A binder for this site on the MPN domain-containing protein from Candidatus Schekmanbacteria faces a mixed chemical problem. Exposed leucines and aromatic rings lie beside charged side chains, and covering the former can mean stripping water from the latter. All the structures and outcomes here come from modelling, and none from experiment.

Target sequence: MLEIPKKIFEEMIEHLRSEFPFEGCGVLAGKRNKVEKLIRLTNTKKSPTAYLADPFEQLNMLKEIEREQIEMLAIYHSHPNNEAYPSMEDIEKAFYNEQLYLIVSFLDKKNPVARIFSIVNREISEEKFKVF

Starting design, a 94-residue minibinder: MSKEKEYNESLKQEEGVEPFVVPIDGELYTEEQLEEFIEQFLDFLKKRLKRKLRKSKGKKKKAKGKVVVAVWNIDPETGEPSLDRERKVKVVVK

The two are predicted to dock like this:
């Protein structure tokens, strides 16, 4: 079960809110199941319904987590005007990279909803996380 | 299973390589920028593999591994993948 410090979770929400009305994206990194760091990425699509992280920023993220001896624990992104559930495009991207995917919905802008999923061979499995 | 997924599975079998895919919008990048990314990514992967091999070789005098970067084009109309290019580099640590 992924454990996210409250400060990092709030920073993630702030980042995603600042990208509205576009999808925002980034990475939660840390050790084992504990998140230690949030890494913001730029959505090159600038779209309310899709994201594609900047490839050079992804490479720099990989270098950063390697240098700090931490690992990618989840990829996060937002749905500005849809529920917090994987879209067909999200499933297609996950087909090539097996990760935990944290999705934040801003359907209710005041009360965003965050859910986390494992997507393996196009099969969606909702998982749990906690904020501490 | 798609062609690129089958390709990635064959690489796992050969070297125990874990694939990591970076999607790139080809309309946003020139050929020169793509080549620059490939070189930087290859360099990062080589360095990471060297570090991993040094940790795992123990008392052995040498350890070997391989790094592969493959670029696939996805047809924007059909979604069909085709292999565009591939870079393979052997890594040896003493």
């Amino acid at each position: 079960m992924l454990e996210i410090p409250k400060k990092i979770f709030e920073e993630m929400i702030e980042h995603l809110r600042s990208e509205f009305p576009f999808e925002g994206c980034g990475v939660l990194a840390g050790k084992r199941n504990k998140v230690e760091k949030l890494i913001r990425l730029t959505n090159t699509k600038k779209s309310p319904t899709a994201y594609l992280a900047d490839p050079f920023e992804q490479l720099n993220m990989l270098k950063e987590i390697e240098r700090e001896q931490i690992e990618m624990l989840a990829i996060y992104h937002s749905h500005p005007n849809n529920e917090a559930y994987p879209s067909m495009e999200d499933i297609e991207k996950a087909f090539y990279n097996e990760q935990l995917y944290l999705i934040v919905s801003f359907l209710d802008k005041k009360n965003p909803v965050a859910r986390i999923f494992s997507i393996v061979n196009r099969e969606i499995s909702e998982e749990k996380f906690k904020v501490f | 299973m798609s062609k690129e997924k089958e390709y990635n599975e064959s690489l796992k079998q050969e070297e125990g390589v874990e694939p990591f895919v970076v999607p790139i919008d080809g309309e946003l990048y020139t050929e020169e920028q793509l080549e620059e990314f490939i070189e930087q990514f290859l360099d990062f992967l080589k360095k990471r593999l060297k570090r991993k091999l040094r940790k795992s070789k123990g008392k052995k005098k040498k350890a070997k591994g391989k790094v592969v970067v493959a670029v696939w084009n996805i047809d924007p109309e059909t979604g069909e993948p085709s292999l565009d290019r591939e870079r393979k580099v052997k890594v040896v640590v003493k």

Every swap is in the binder, and each design is built on and compared with the best design so far.

Q: What does F37E, in the binder's second helix, do?

A: Computed binding goes down sharply, and the swap is dropped. F37 lies against target P55, F56 and L59, whereas the glutamate design cannot be placed reliably. A carboxylate probably pays too much to leave water for this nonpolar patch.

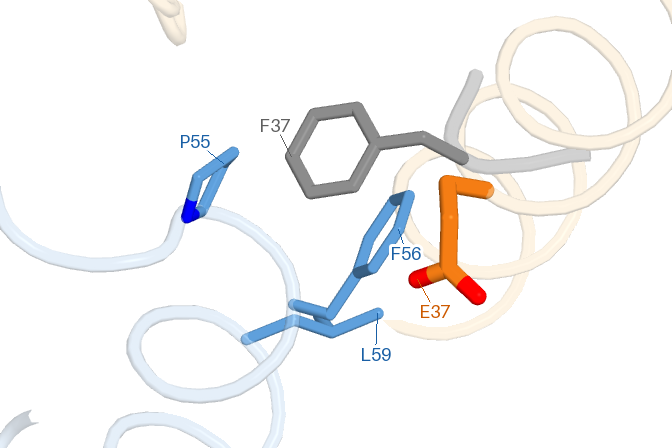
F37E beside target P55, F56 and L59, with the old side chain gray, the new one orange and target residues blue. Only one of the repeated predictions is pictured each time, with dashes for its possible hydrogen bonds; only those that persist from model to model count as bonds in the text.

Q: How does L28Y, in a binder loop, fare?

A: It brings a large predicted loss and is discarded. Leucine rests on target T44, which tyrosine only grazes. Binder V21 gains target F95 but loses its backbone hydrogen bond to target N97, and binder F20 leaves target M72 and N97. The bulkier ring may shift the binder's first strand.

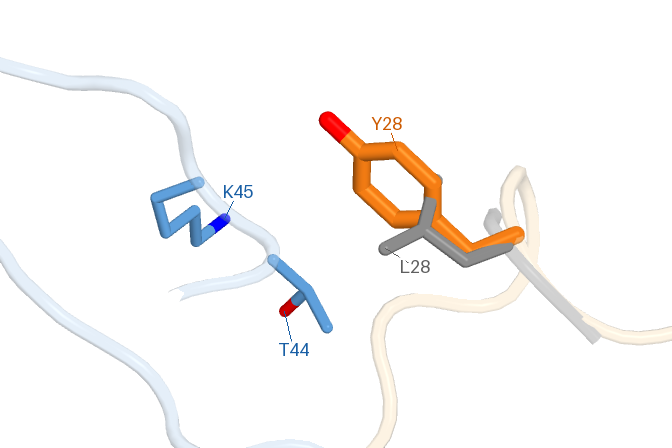
L28Y with target T44 and K45.

Q: What follows from P19L, in the first strand?

A: It is computed to be favorable and is carried forward. Proline only brushes target N97, and leucine makes no lasting contact. Binder F41 gains target L62, while binder F20 loses target L62, M72 and N97. These contacts do not explain the gain, though removing proline's backbone constraint may help the strand settle.

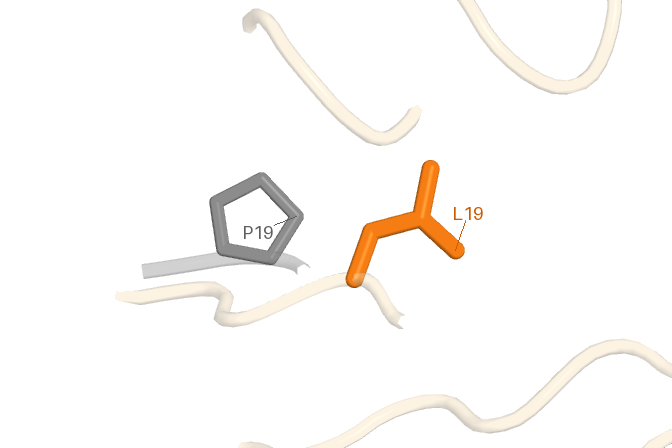
P19L, with no target residue near enough to draw.

Q: What happens with F41R/R48S, both in the second helix?

A: The pair is predicted to be severely damaging and is rejected. Binder F41 had covered target L59 and L62, and binder R48 had leaned on target E66; now no dependable binding arrangement emerges. A charge against the leucines and a lost partner for the glutamate could each be costly.

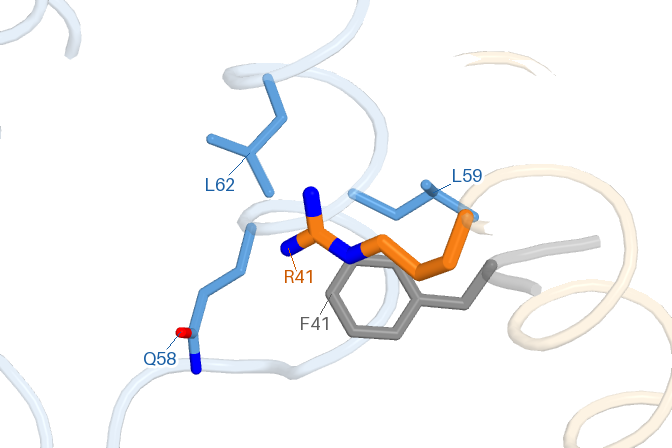
F41R, laid onto the earlier design's pose, with target Q58, L59 and L62.

Q: Does K12I, in the first helix, change anything?

A: It is predicted to be tolerated, without benefit, so lysine stays. The lysine forms a hydrogen bond to the backbone of target F95 and a salt bridge with target E98; isoleucine merely skims target F95 and Y96. Those polar links seem dispensable, perhaps because water competes for them.

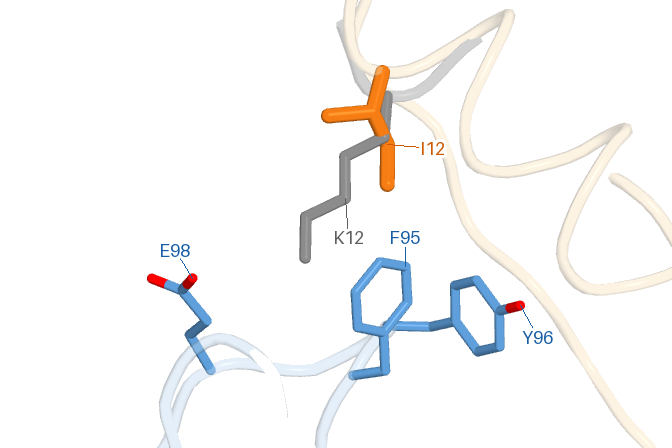
K12I with target F95, Y96 and E98.

Q: What about I74L, in the second strand?

A: Computed binding is about the same, and the swap is not kept. Leucine reaches target L52, which isoleucine did not steadily touch, while binder K5 loses its salt bridge with target E92. The changes may offset each other, or both may be minor.

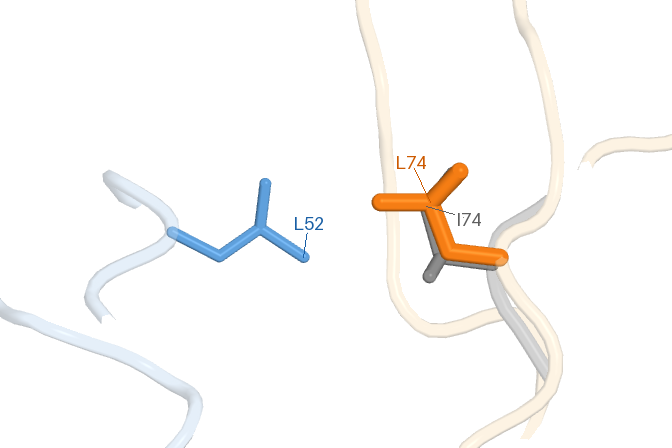
I74L with target L52.

Q: How does E9Q/F41M, with one swap in each of the first two helices, compare?

A: This is a better predicted binder, and both swaps are carried forward. Glutamine keeps the glutamate's contact with target F95 but gives up its salt bridge with target R122. Methionine covers target L59 and L62, as phenylalanine did. Binder F20, Q40 and I74 now meet target L62, L59 and L52, respectively. A flexible methionine may let the surfaces fit more closely, but this design alone cannot separate the swaps.

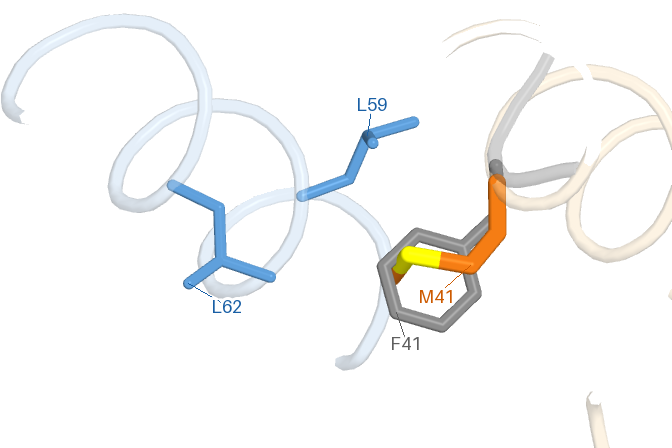
F41M with target L59 and L62.

Q: What is the effect of Q40L, in the second helix?

A: It is computed to be neutral, so glutamine remains. Either side chain lies against target L59, while binder K5 moves off target R122 and binder Q9 off target F95. Extra hydrophobicity here apparently buys little.

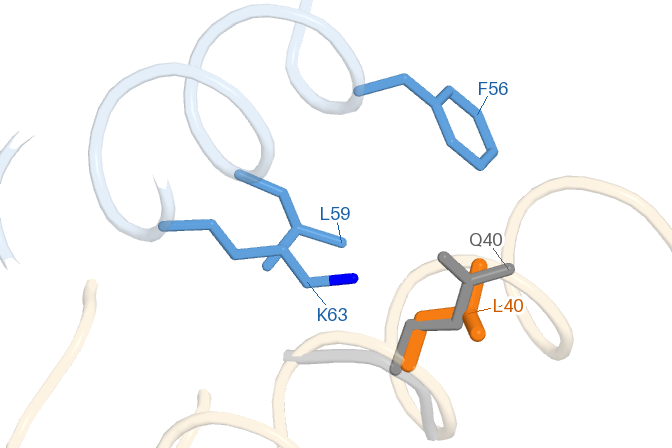
Q40L with target F56, L59 and K63.

Q: What comes of N8E/I24L, in the first helix and first strand?

A: The pair is computed to be unfavorable and is dropped. Asparagine rests on target Y96, whereas glutamate just brushes target F95. Leucine keeps the isoleucine's contact with target P55. Salt bridges from binder K5 and K12 to target E92 and E98 vanish. Added negative charge may sit badly near those glutamates, though the leucine could also contribute.

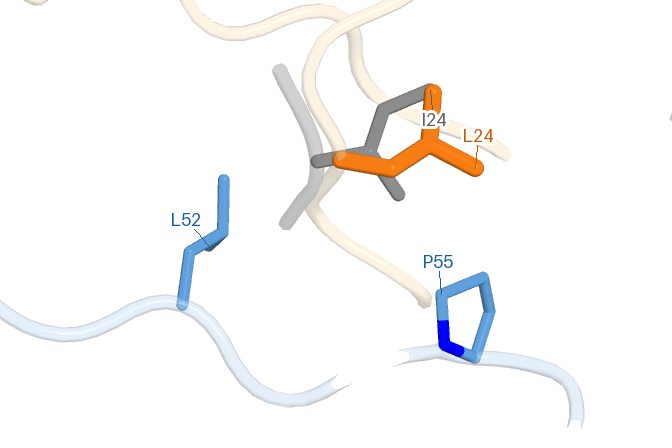
I24L with target L52 and P55.

Q: How does K12H/F37I, in the first and second helices, turn out?

A: It is a poorer predicted binder and is not retained. Histidine trades the lysine's links to target F95 and E98 for contact with target N97. Isoleucine keeps target P55 and F56 and adds L59. Binder E4 comes close to the like-charged target E92, which loses its salt bridge with binder K5. That repulsion or the missing aromatic ring might explain the result.

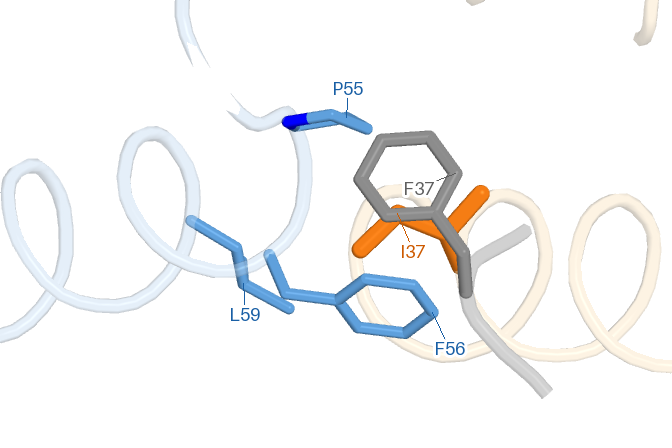
F37I with target P55, F56 and L59.

Q: What results from F20M/F44M, in the first strand and second helix?

A: Computed binding goes down, so both phenylalanines stay. Binder position 20 moves from target L62 to Y96. Binder position 44 still meets target L62, K63 and E66 but loses L59, and the first helix's salt bridges to target E92 and E98 disappear. Broad rings may cover this surface better, although neither swap is tested alone.

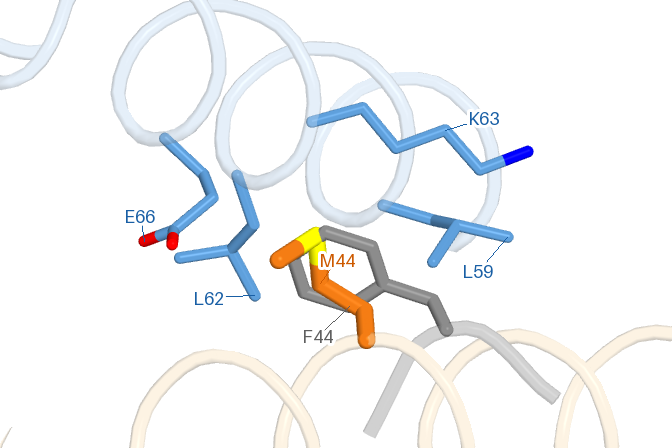
F44M with target L59, L62, K63 and E66.

Q: And F44L/R51Y, both in the second helix?

A: The outcome is a predicted loss, and the pair is set aside. Leucine retains target L62 and E66 but misses L59 and K63. Tyrosine cannot replace the arginine's salt bridge with target E66 and finds no stable partner, while binder R48 also slips off that glutamate. Reduced coverage and lost charge pairing are both plausible causes.

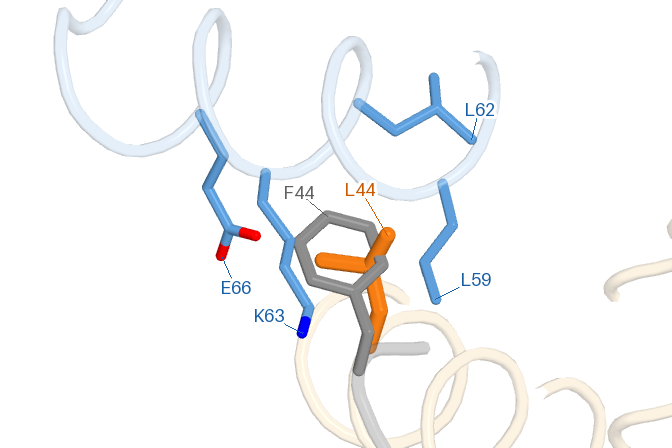
F44L with target L59, L62, K63 and E66.

Q: Does K47E, a charge reversal in the second helix, matter?

A: It is predicted to be tolerated, with no gain, and is not adopted. Neither side chain engages the target consistently, which probably explains the indifference. Binder K5 loses a contact with target R122 at no apparent cost.

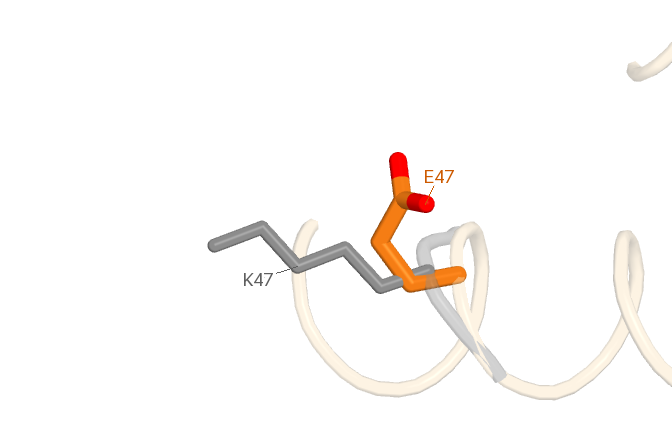
K47E, with no target residue within drawing range.

Q: What if the same swap is combined with one in the first helix, as Q9E/K47E?

A: Computed binding is again essentially unchanged, and neither swap is kept. Binder position 9 touches target F95 as either residue, and position 47 stays clear of the target. Since K47E alone is neutral, restoring glutamate at 9 seems to cost little, which points to F41M as the likelier source of the E9Q/F41M gain.

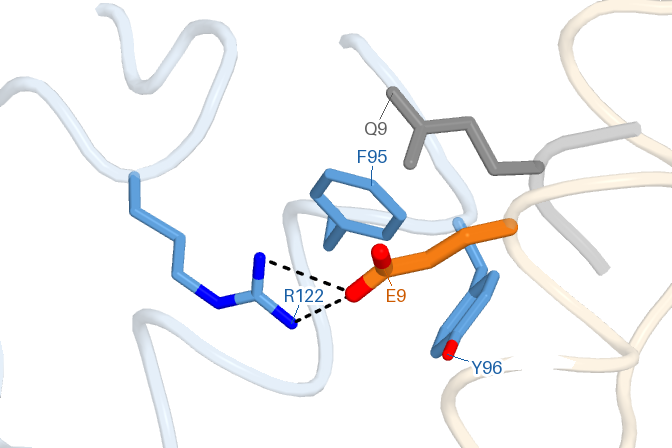
Q9E with target F95, Y96 and R122.

Q: Where does F20L/F37W, in the first strand and second helix, lead?

A: It is predicted to be damaging and is discarded. Leucine loses the phenylalanine's hold on target L62. Tryptophan keeps target P55 and F56, adds L59 and donates a hydrogen bond to the P55 backbone, while binder K12 loses its salt bridge with target E98. The losses may outweigh the new contacts, or the larger ring may fit awkwardly.

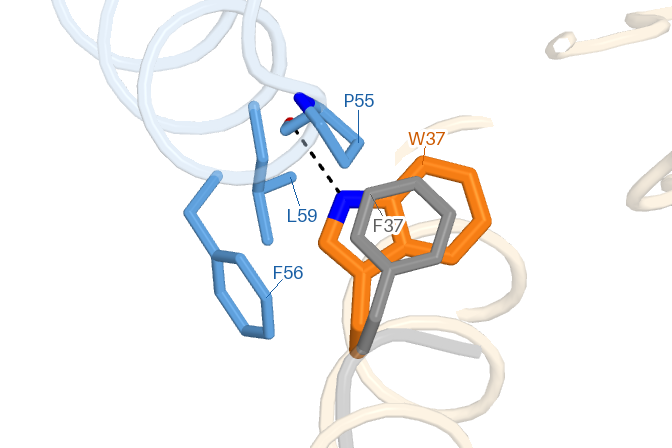
F37W with target P55, F56 and L59.

Q: What does E4D/N8Y, both in the first helix, do?

A: The pair is predicted to be advantageous, and both swaps are kept. Neither acid at binder position 4 holds a persistent contact. Tyrosine, like asparagine, lies against target Y96, and binder F20 gains target Q58, although binder K12 loses its salt bridge with target E98. A broader ring against Y96 is a plausible explanation, but the aspartate's contribution is not isolated.

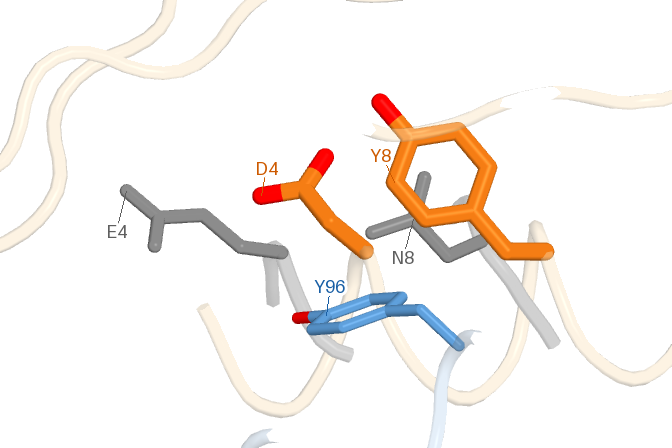
N8Y and E4D with target Y96.

This last design is the best overall. It carries E4D, N8Y, E9Q, P19L and F41M, has a confidently modelled interface and is a far better predicted binder than the start.

Final sequence: MSKDKEYYQSLKQEEGVELFVVPIDGELYTEEQLEEFIEQMLDFLKKRLKRKLRKSKGKKKKAKGKVVVAVWNIDPETGEPSLDRERKVKVVVK

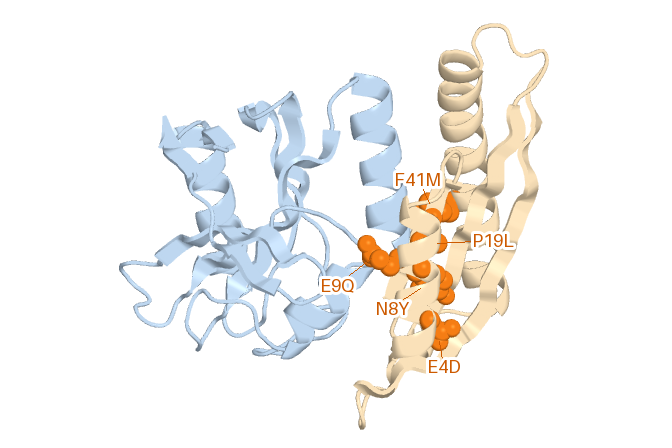
The final complex, with the target pale blue, the binder pale orange and side chains that differ from the start as orange spheres.

The predictions favor nonpolar cover for target P55, F56, L59 and L62, supplied by phenylalanines at binder positions 20, 37 and 44, methionine at 41, isoleucine at 24 and tyrosine at 29, which also hydrogen-bonds to target D54. Target Y96 is met by binder Y8, K12 and V21, target L52 by binder P23 and I74, and target T44 by binder L28. Positive side chains suit the acidic edges, with binder R48 and R51 pairing with target E66 and binder K5 with target E92.

Binder positions 9, 12, 40, 47 and 74 each accept an alternative with little computed effect. The predictions argue against glutamate at 37 and tyrosine at 28. On the weaker evidence of paired swaps, they also discourage charge at 41, an acid at 8, replacing the rings at 20, 37 and 44, and removing the arginines that face target E66.